# Tuning a nanobody against a bacterial DUF4286 family protein

The starting design is a 119-residue nanobody that rests its three CDR loops on a largely helical patch of its target, a bacterial DUF4286 family protein.

Target sequence: MLSYEVTVKVRTDLQAAFERYMREKHIPEIWDTLCFTFIQFEQNEEGHFRTCYQTPKRADYDRYIAAHANALRADFMQHFPDGCEVSRQVFESKQEWRINQ

Starting nanobody: EVQLLESGGGEVQPGGSLRLSCAASGFTFSKYLMSWYRQAPGKQREWVSHINKEGYTLYAESVKGRFTISRDNAKNTLYLQMSSLRAEDTAVYYCARRDRRGGGYFLVWGQGTLVTVKP

The predicted pose of the binder on its target:
Amino acid sequence: MLSYEVTVKVRTDLQAAFERYMREKHIPEIWDTLCFTFIQFEQNEEGHFRTCYQTPKRADYDRYIAAHANALRADFMQHFPDGCEVSRQVFESKQEWRINQ
Amino acid sequence: EVQLLESGGGEVQPGGSLRLSCAASGFTFSKYLMSWYRQAPGKQREWVSHINKEGYTLYAESVKGRFTISRDNAKNTLYLQMSSLRAEDTAVYYCARRDRRGGGYFLVWGQGTLVTVKP
């Protein structure tokens, strides 16, 4: 399982609009690429946002980067030209534990 | 008005094959992610497969390798080719259009077509 993590520090006056944009447009558009089988969108107490995109196949992540990421990032920059600090990281799942296993 | 009309269901022996069709009208078919769902008697409706507007596909684990989703945008038609059918595949199969509203997805459903795999 590959996890693609995007964290965004959003200026306080933009946080409500950013959350709405992510929930209503950006994440649904990424989901519809069928590159990822799980997406989680979170916010911490400092107002930072985290989105985790997961896929069992590296090839689907590579397809997302090659075919979709530039257009989706351009749409993000059009909606939020400043006030956001973005970082991106890729993880490989090593082990997972769940209650009731 | 949006209409989804499934056909191609019927009775088949285990190991057999069927092809389901869904005729779509009332919207620009080529712009939408389309799906198949199924509902066995007394069970919750479950996801079977997606195909997006670019033609990429995703399958439930229970049907992977046996079912193939496809679309013909010129004919506004969604297909499900089913092979190696099993008794547990017996269900009403529904065509669905994925729609986006207010931070969530809604599904627009067809009428359904019955597939029966005889023991």

Numbering runs sequentially along each chain. The binder's Leu33 (CDR1), His50 and Asn52 (CDR2) gather around target Leu34, while its Arg98, Arg100 and Tyr105 (CDR3) converge on target Asp32. Binder Tyr56 and Leu58 lean on target Arg63 and Thr37, respectively.

Every structure and outcome here comes from prediction rather than measurement. Each variant is built on the baseline, the best design so far, and compared with it.

## 1. E54R

Binder Glu54, in CDR2, only grazes target His68. Which way does predicted binding go after E54R?

Down, so Glu54 stays. The variant cannot be placed reliably, leaving the charge reversal a plausible but unconfirmed cause.

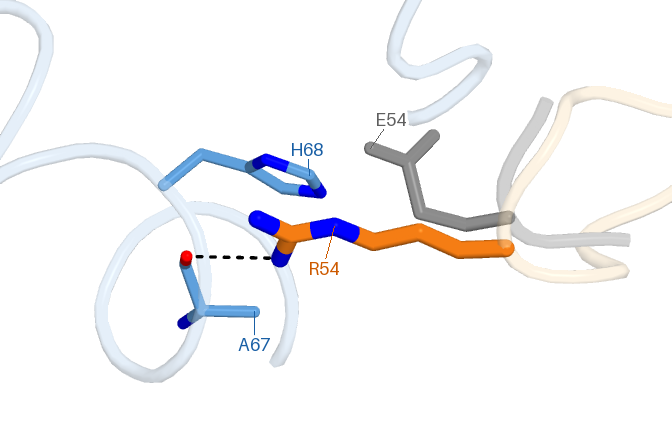
E54R beside target Ala67 and His68, with the old side chain gray, the new one orange and target residues blue. In every panel, a dashed line is a polar contact in that particular model; the text follows the consensus of the predictions, so the two can differ.

## 2. L33K

Binder Leu33 lies against target Asp32 and Leu34. Is the L33K variant a poorer binder than the baseline?

Yes, it is predicted to be far poorer and is dropped. No dependable pose emerges. Lysine could in principle pair with Asp32, but a charge probably fits badly against the nonpolar Leu34.

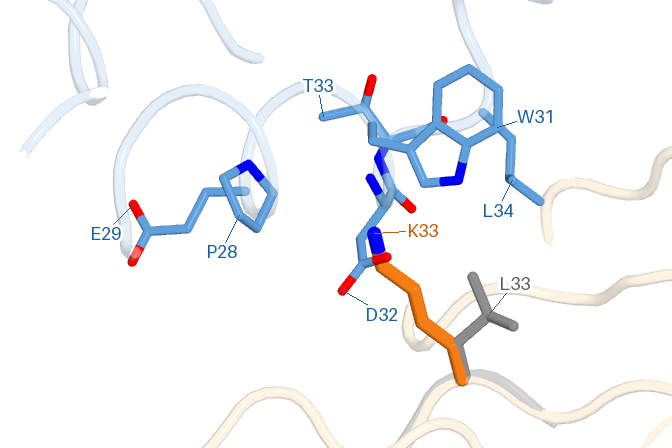
L33K laid onto the baseline pose, with target Pro28, Glu29, Trp31, Asp32, Thr33 and Leu34.

## 3. T57W

Binder Thr57, in CDR2, brushes target Leu34. Does the T57W variant bind more tightly?

No, modelled binding is essentially unchanged, and the baseline stands. Tryptophan also just brushes Leu34, so its bulk apparently goes unused. Elsewhere, binder Arg98 loses contact with target Trp31.

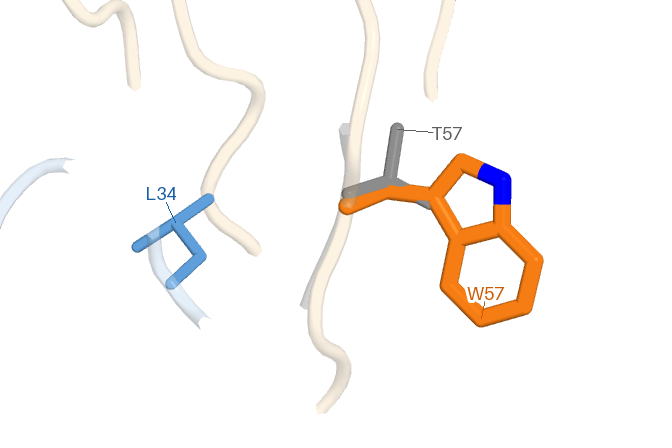
T57W with target Leu34.

## 4. L33F

L33F puts an aromatic ring where the binder's leucine meets target Asp32 and Leu34. Might this variant bind more poorly?

Yes, poorer binding is expected, and leucine remains. The pose is uncertain, but together with the lysine result, this suggests that the site needs leucine's shape as well as its nonpolar character.

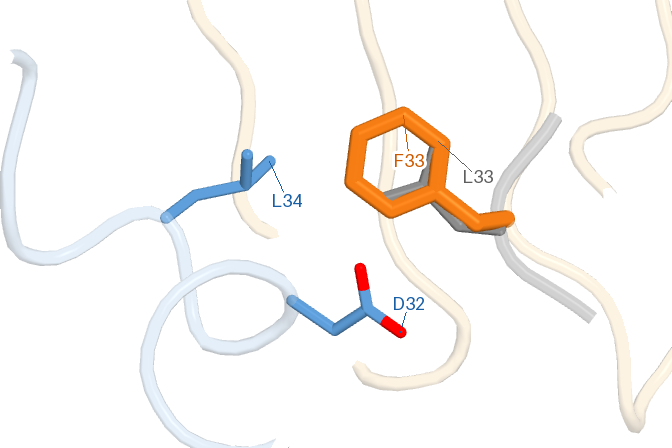
L33F with target Asp32 and Leu34.

## 5. N52V

Binder Asn52 hydrogen-bonds to the backbone of target Asp32 and Thr33 and rests against Leu34. Does N52V reduce affinity?

Yes, predicted affinity falls sharply, and the mutation is discarded. There is no trustworthy pose to inspect, but valine's branched, nonpolar side chain likely suits those polar backbone groups poorly.

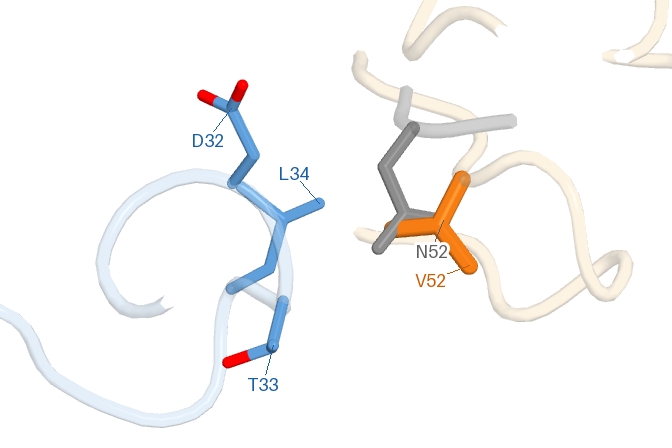
N52V with target Asp32, Thr33 and Leu34.

## 6. G103H

Binder Gly103, in CDR3, skims target Arg23 and Glu24. Would G103H hurt how the nanobody sticks?

No, little effect is predicted, and the baseline is kept. Histidine finds no lasting partner on the target. Binder Arg100 loses its salt bridge to target Asp32, apparently at little cost.

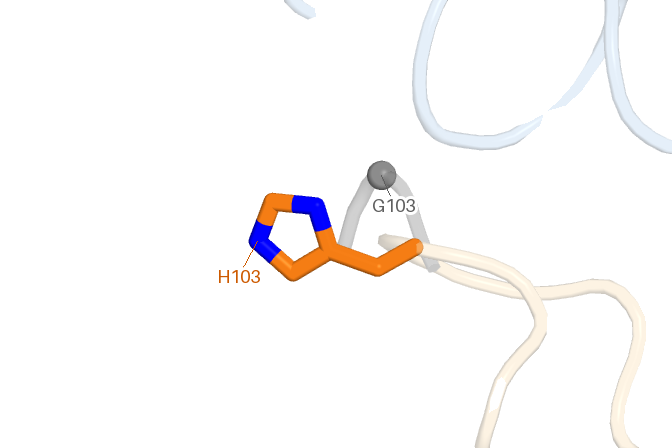
G103H, with the earlier binder laid onto the new pose and no target residue close enough to draw.

## 7. N52S

N52S shortens the binder side chain that touches target Leu34 and bonds to the backbone of Asp32 and Thr33. Is predicted binding up, down or flat?

Flat, so asparagine is retained. Serine keeps the Leu34 contact without the hydrogen bonds. Those bonds therefore seem dispensable, and valine's trouble more likely lies in its shape or greasiness.

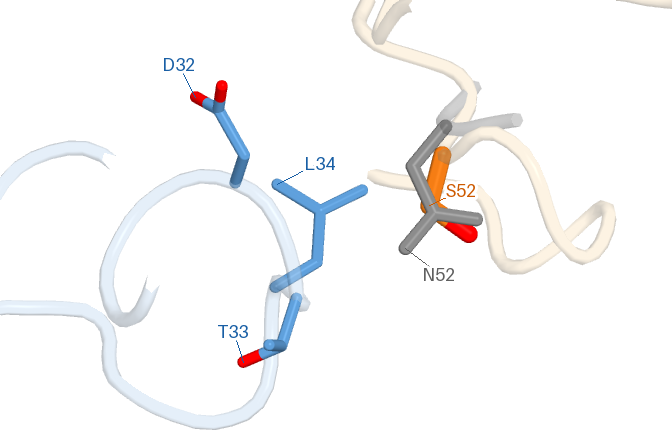
N52S with target Asp32, Thr33 and Leu34.

## 8. R98A

Binder Arg98 lies against target Trp31 and forms a salt bridge with Asp32. Is the R98A variant a poorer binder?

No, it is predicted to be equivalent, and the baseline stands. Alanine makes no stable contact. Perhaps binder Arg100 and Tyr105 satisfy Asp32 well enough by themselves.

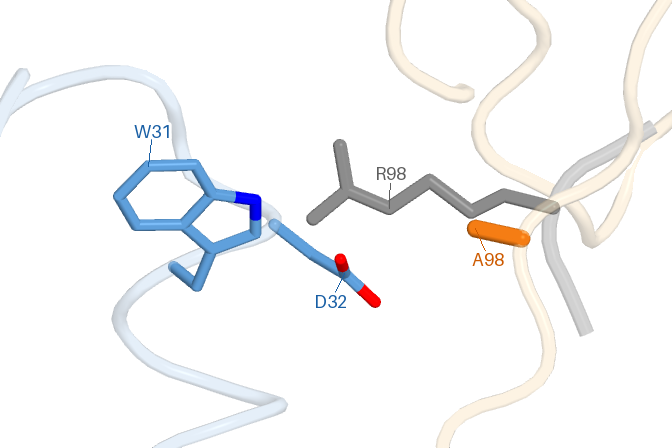
R98A with target Trp31 and Asp32.

## 9. N52D

N52D swaps the binder's amide for a similarly sized acid where it meets target Asp32, Thr33 and Leu34. Does this variant bind more tightly?

No, computed binding is far weaker, and the variant is set aside. Its pose is unresolved, but the negative charge is probably repelled by Asp32 and nearby backbone carbonyls. The position appears to prefer neutral, polar residues.

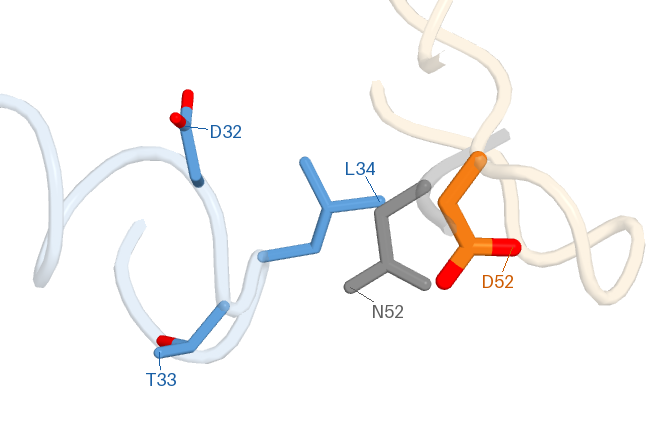
N52D with target Asp32, Thr33 and Leu34.

## 10. G103Q

G103Q adds a flexible polar side chain where the binder's glycine skims target Arg23 and Glu24. Might it be expected to bind more poorly?

No, predicted binding is similar, and glycine stays. Glutamine touches the same pair just as lightly. As with histidine, the position seems too peripheral to matter much.

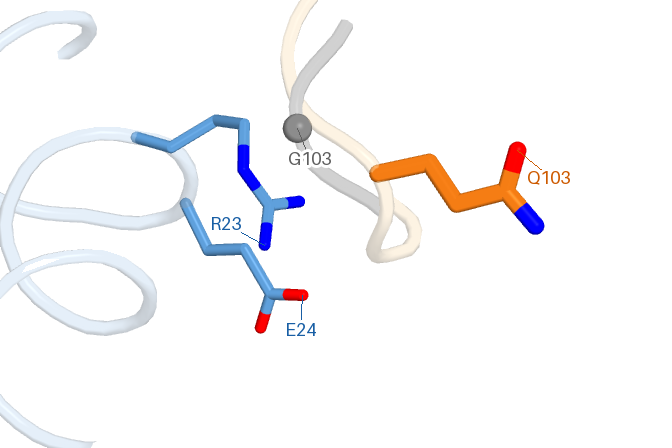
G103Q with target Arg23 and Glu24.

## 11. G104D

Binder Gly104, in CDR3, has no consistent contact with the target. Does G104D reduce affinity?

No, predicted affinity rises greatly, and this variant becomes the baseline. Aspartate has no consistent contact either, while binder Leu33 loses its contact with target Asp32, and binder Arg98 with target Trp31. The contacts do not explain the gain. Replacing a flexible glycine might steady the loop, but that is conjecture.

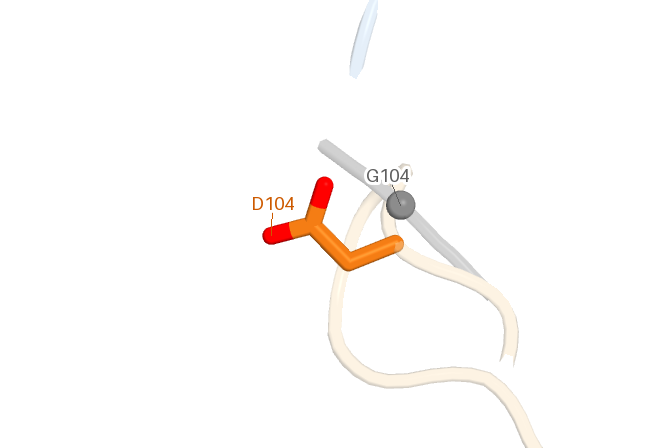
G104D, with no target residue close enough to draw.

## 12. R100Y

Binder Arg100 rests on target Pro28 and forms a salt bridge with Asp32. Would R100Y hurt the new baseline?

Yes, it is predicted to hurt badly, so arginine stays. Tyrosine keeps the Pro28 contact but cannot form the bridge. Binder Tyr105 loses its hold on target Trp31 and the Pro28 backbone, and binder Leu58 leaves target Leu34, although the binder's Leu33 and Arg98 regain their earlier contacts. Since G103H loses the same bridge harmlessly, this wider rearrangement may share the blame.

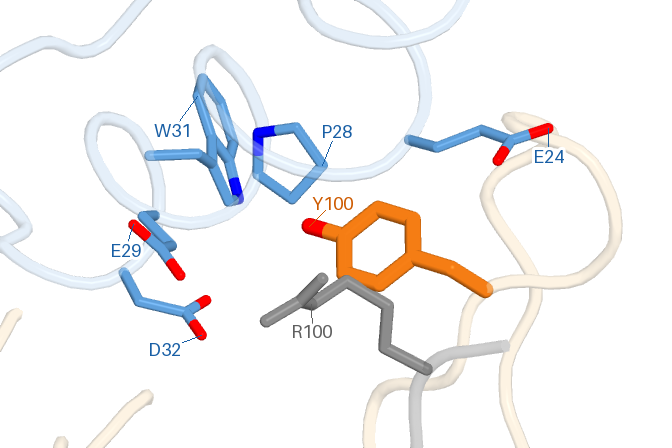
R100Y with target Glu24, Pro28, Glu29, Trp31 and Asp32.

## 13. G102Y

Binder Gly102, in CDR3, lightly touches target Glu24 and Pro28. Where does predicted binding go after G102Y?

Down, and the baseline holds. Tyrosine merely grazes target Arg23. Binder Leu33 regains target Asp32, but binder Arg100 slips off target Pro28, and binder Tyr105 again loses its Trp31 contact and Pro28 hydrogen bond. The loop may need glycine's small size or flexibility here.

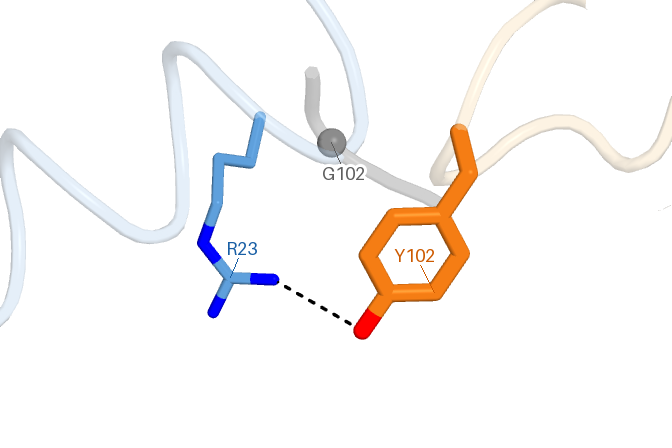
G102Y with target Arg23, the earlier binder laid onto the new pose.

## 14. L58K

Binder Leu58, in CDR2, now sits against target Leu34 and Thr37. Is the L58K variant a poorer binder?

No, it is predicted to be better, and L58K joins G104D in the baseline. Lysine gives up Thr37, keeps Leu34 and forms a salt bridge with target Asp60. Its hydrocarbon stem probably stands in for leucine, while the new bridge seems to outweigh the nearby positive charge of target Lys57.

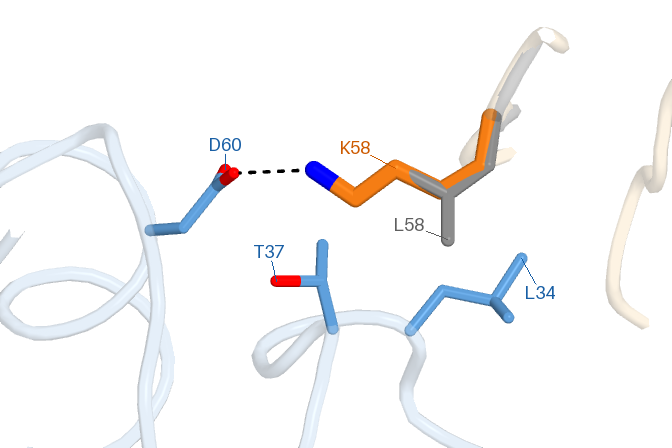
L58K with target Leu34, Thr37 and Asp60.

## 15. Y56P

Binder Tyr56, in CDR2, leans on target Arg63. Does the Y56P variant bind more tightly than the baseline?

No, modelled binding is far weaker, so tyrosine is kept. Proline still touches Arg63, so that contact alone does not explain the loss. Arginine may favor a broad aromatic face, or proline may distort the loop.

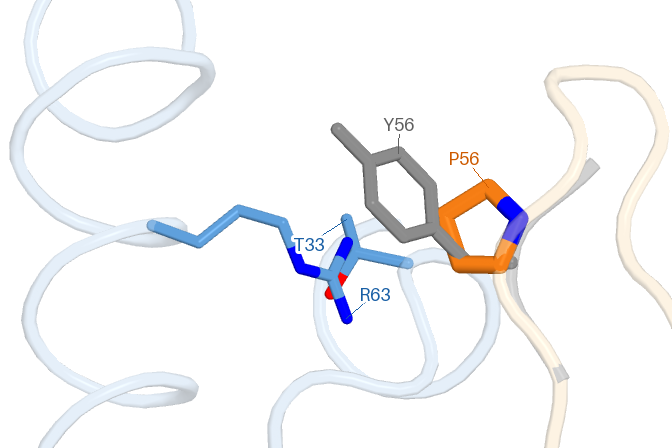
Y56P with target Thr33 and Arg63.

## 16. E54K

Binder Glu54 has no lasting target contact in this baseline. Might the E54K variant bind more poorly?

Yes, much poorer binding is expected, and glutamate remains. The new lysine just reaches target His68, and binder Lys58 is no longer near target Lys57. Neither change explains the drop. With arginine also unfavorable here, a longer-range charge effect is plausible.

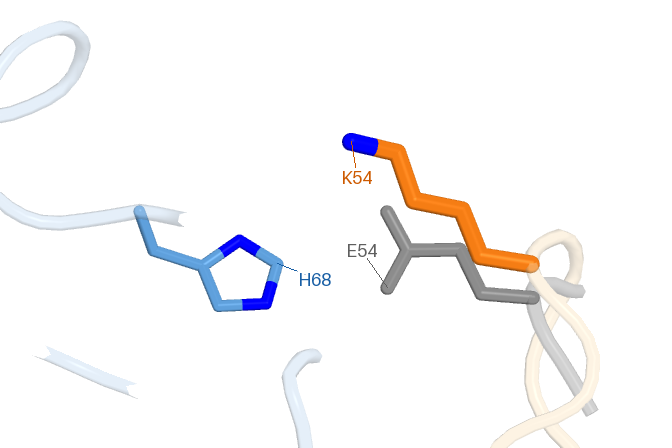
E54K with target His68.

## What the target wants from a binder

The best design overall carries G104D and L58K. It is predicted to bind far better than the start, with moderate confidence in the modelled interface.

Final nanobody: EVQLLESGGGEVQPGGSLRLSCAASGFTFSKYLMSWYRQAPGKQREWVSHINKEGYTKYAESVKGRFTISRDNAKNTLYLQMSSLRAEDTAVYYCARRDRRGGDYFLVWGQGTLVTVKP

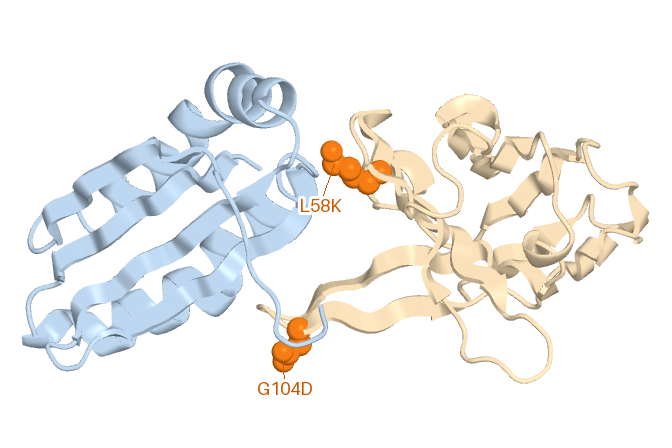
The final complex, with the target pale blue, the binder pale orange and the G104D and L58K side chains as orange spheres.

The predictions favor a binder that surrounds target Leu34 and Asp32. Around Leu34, they favor leucine at binder position 33 and a small, neutral, polar residue at 52, alongside His50, which is untested. Lysine at 58 extends this patch to target Asp60, and tyrosine at 56 suits target Arg63.

Around target Pro28 and Asp32, binder Arg100 and the untested Tyr105 carry the contacts, with Arg100 also hydrogen-bonding to the backbone of target Glu24 in the final model. The predictions further favor the binder's Asp104, Glu54 and Gly102, even though these hardly touch the target. Binder positions 57, 98 and 103 tolerate the substitutions tried without gaining from them.

The predictions argue against lysine or phenylalanine at binder position 33, valine or aspartate at 52, a positive charge at 54, proline at 56, and tyrosine at 100 or 102.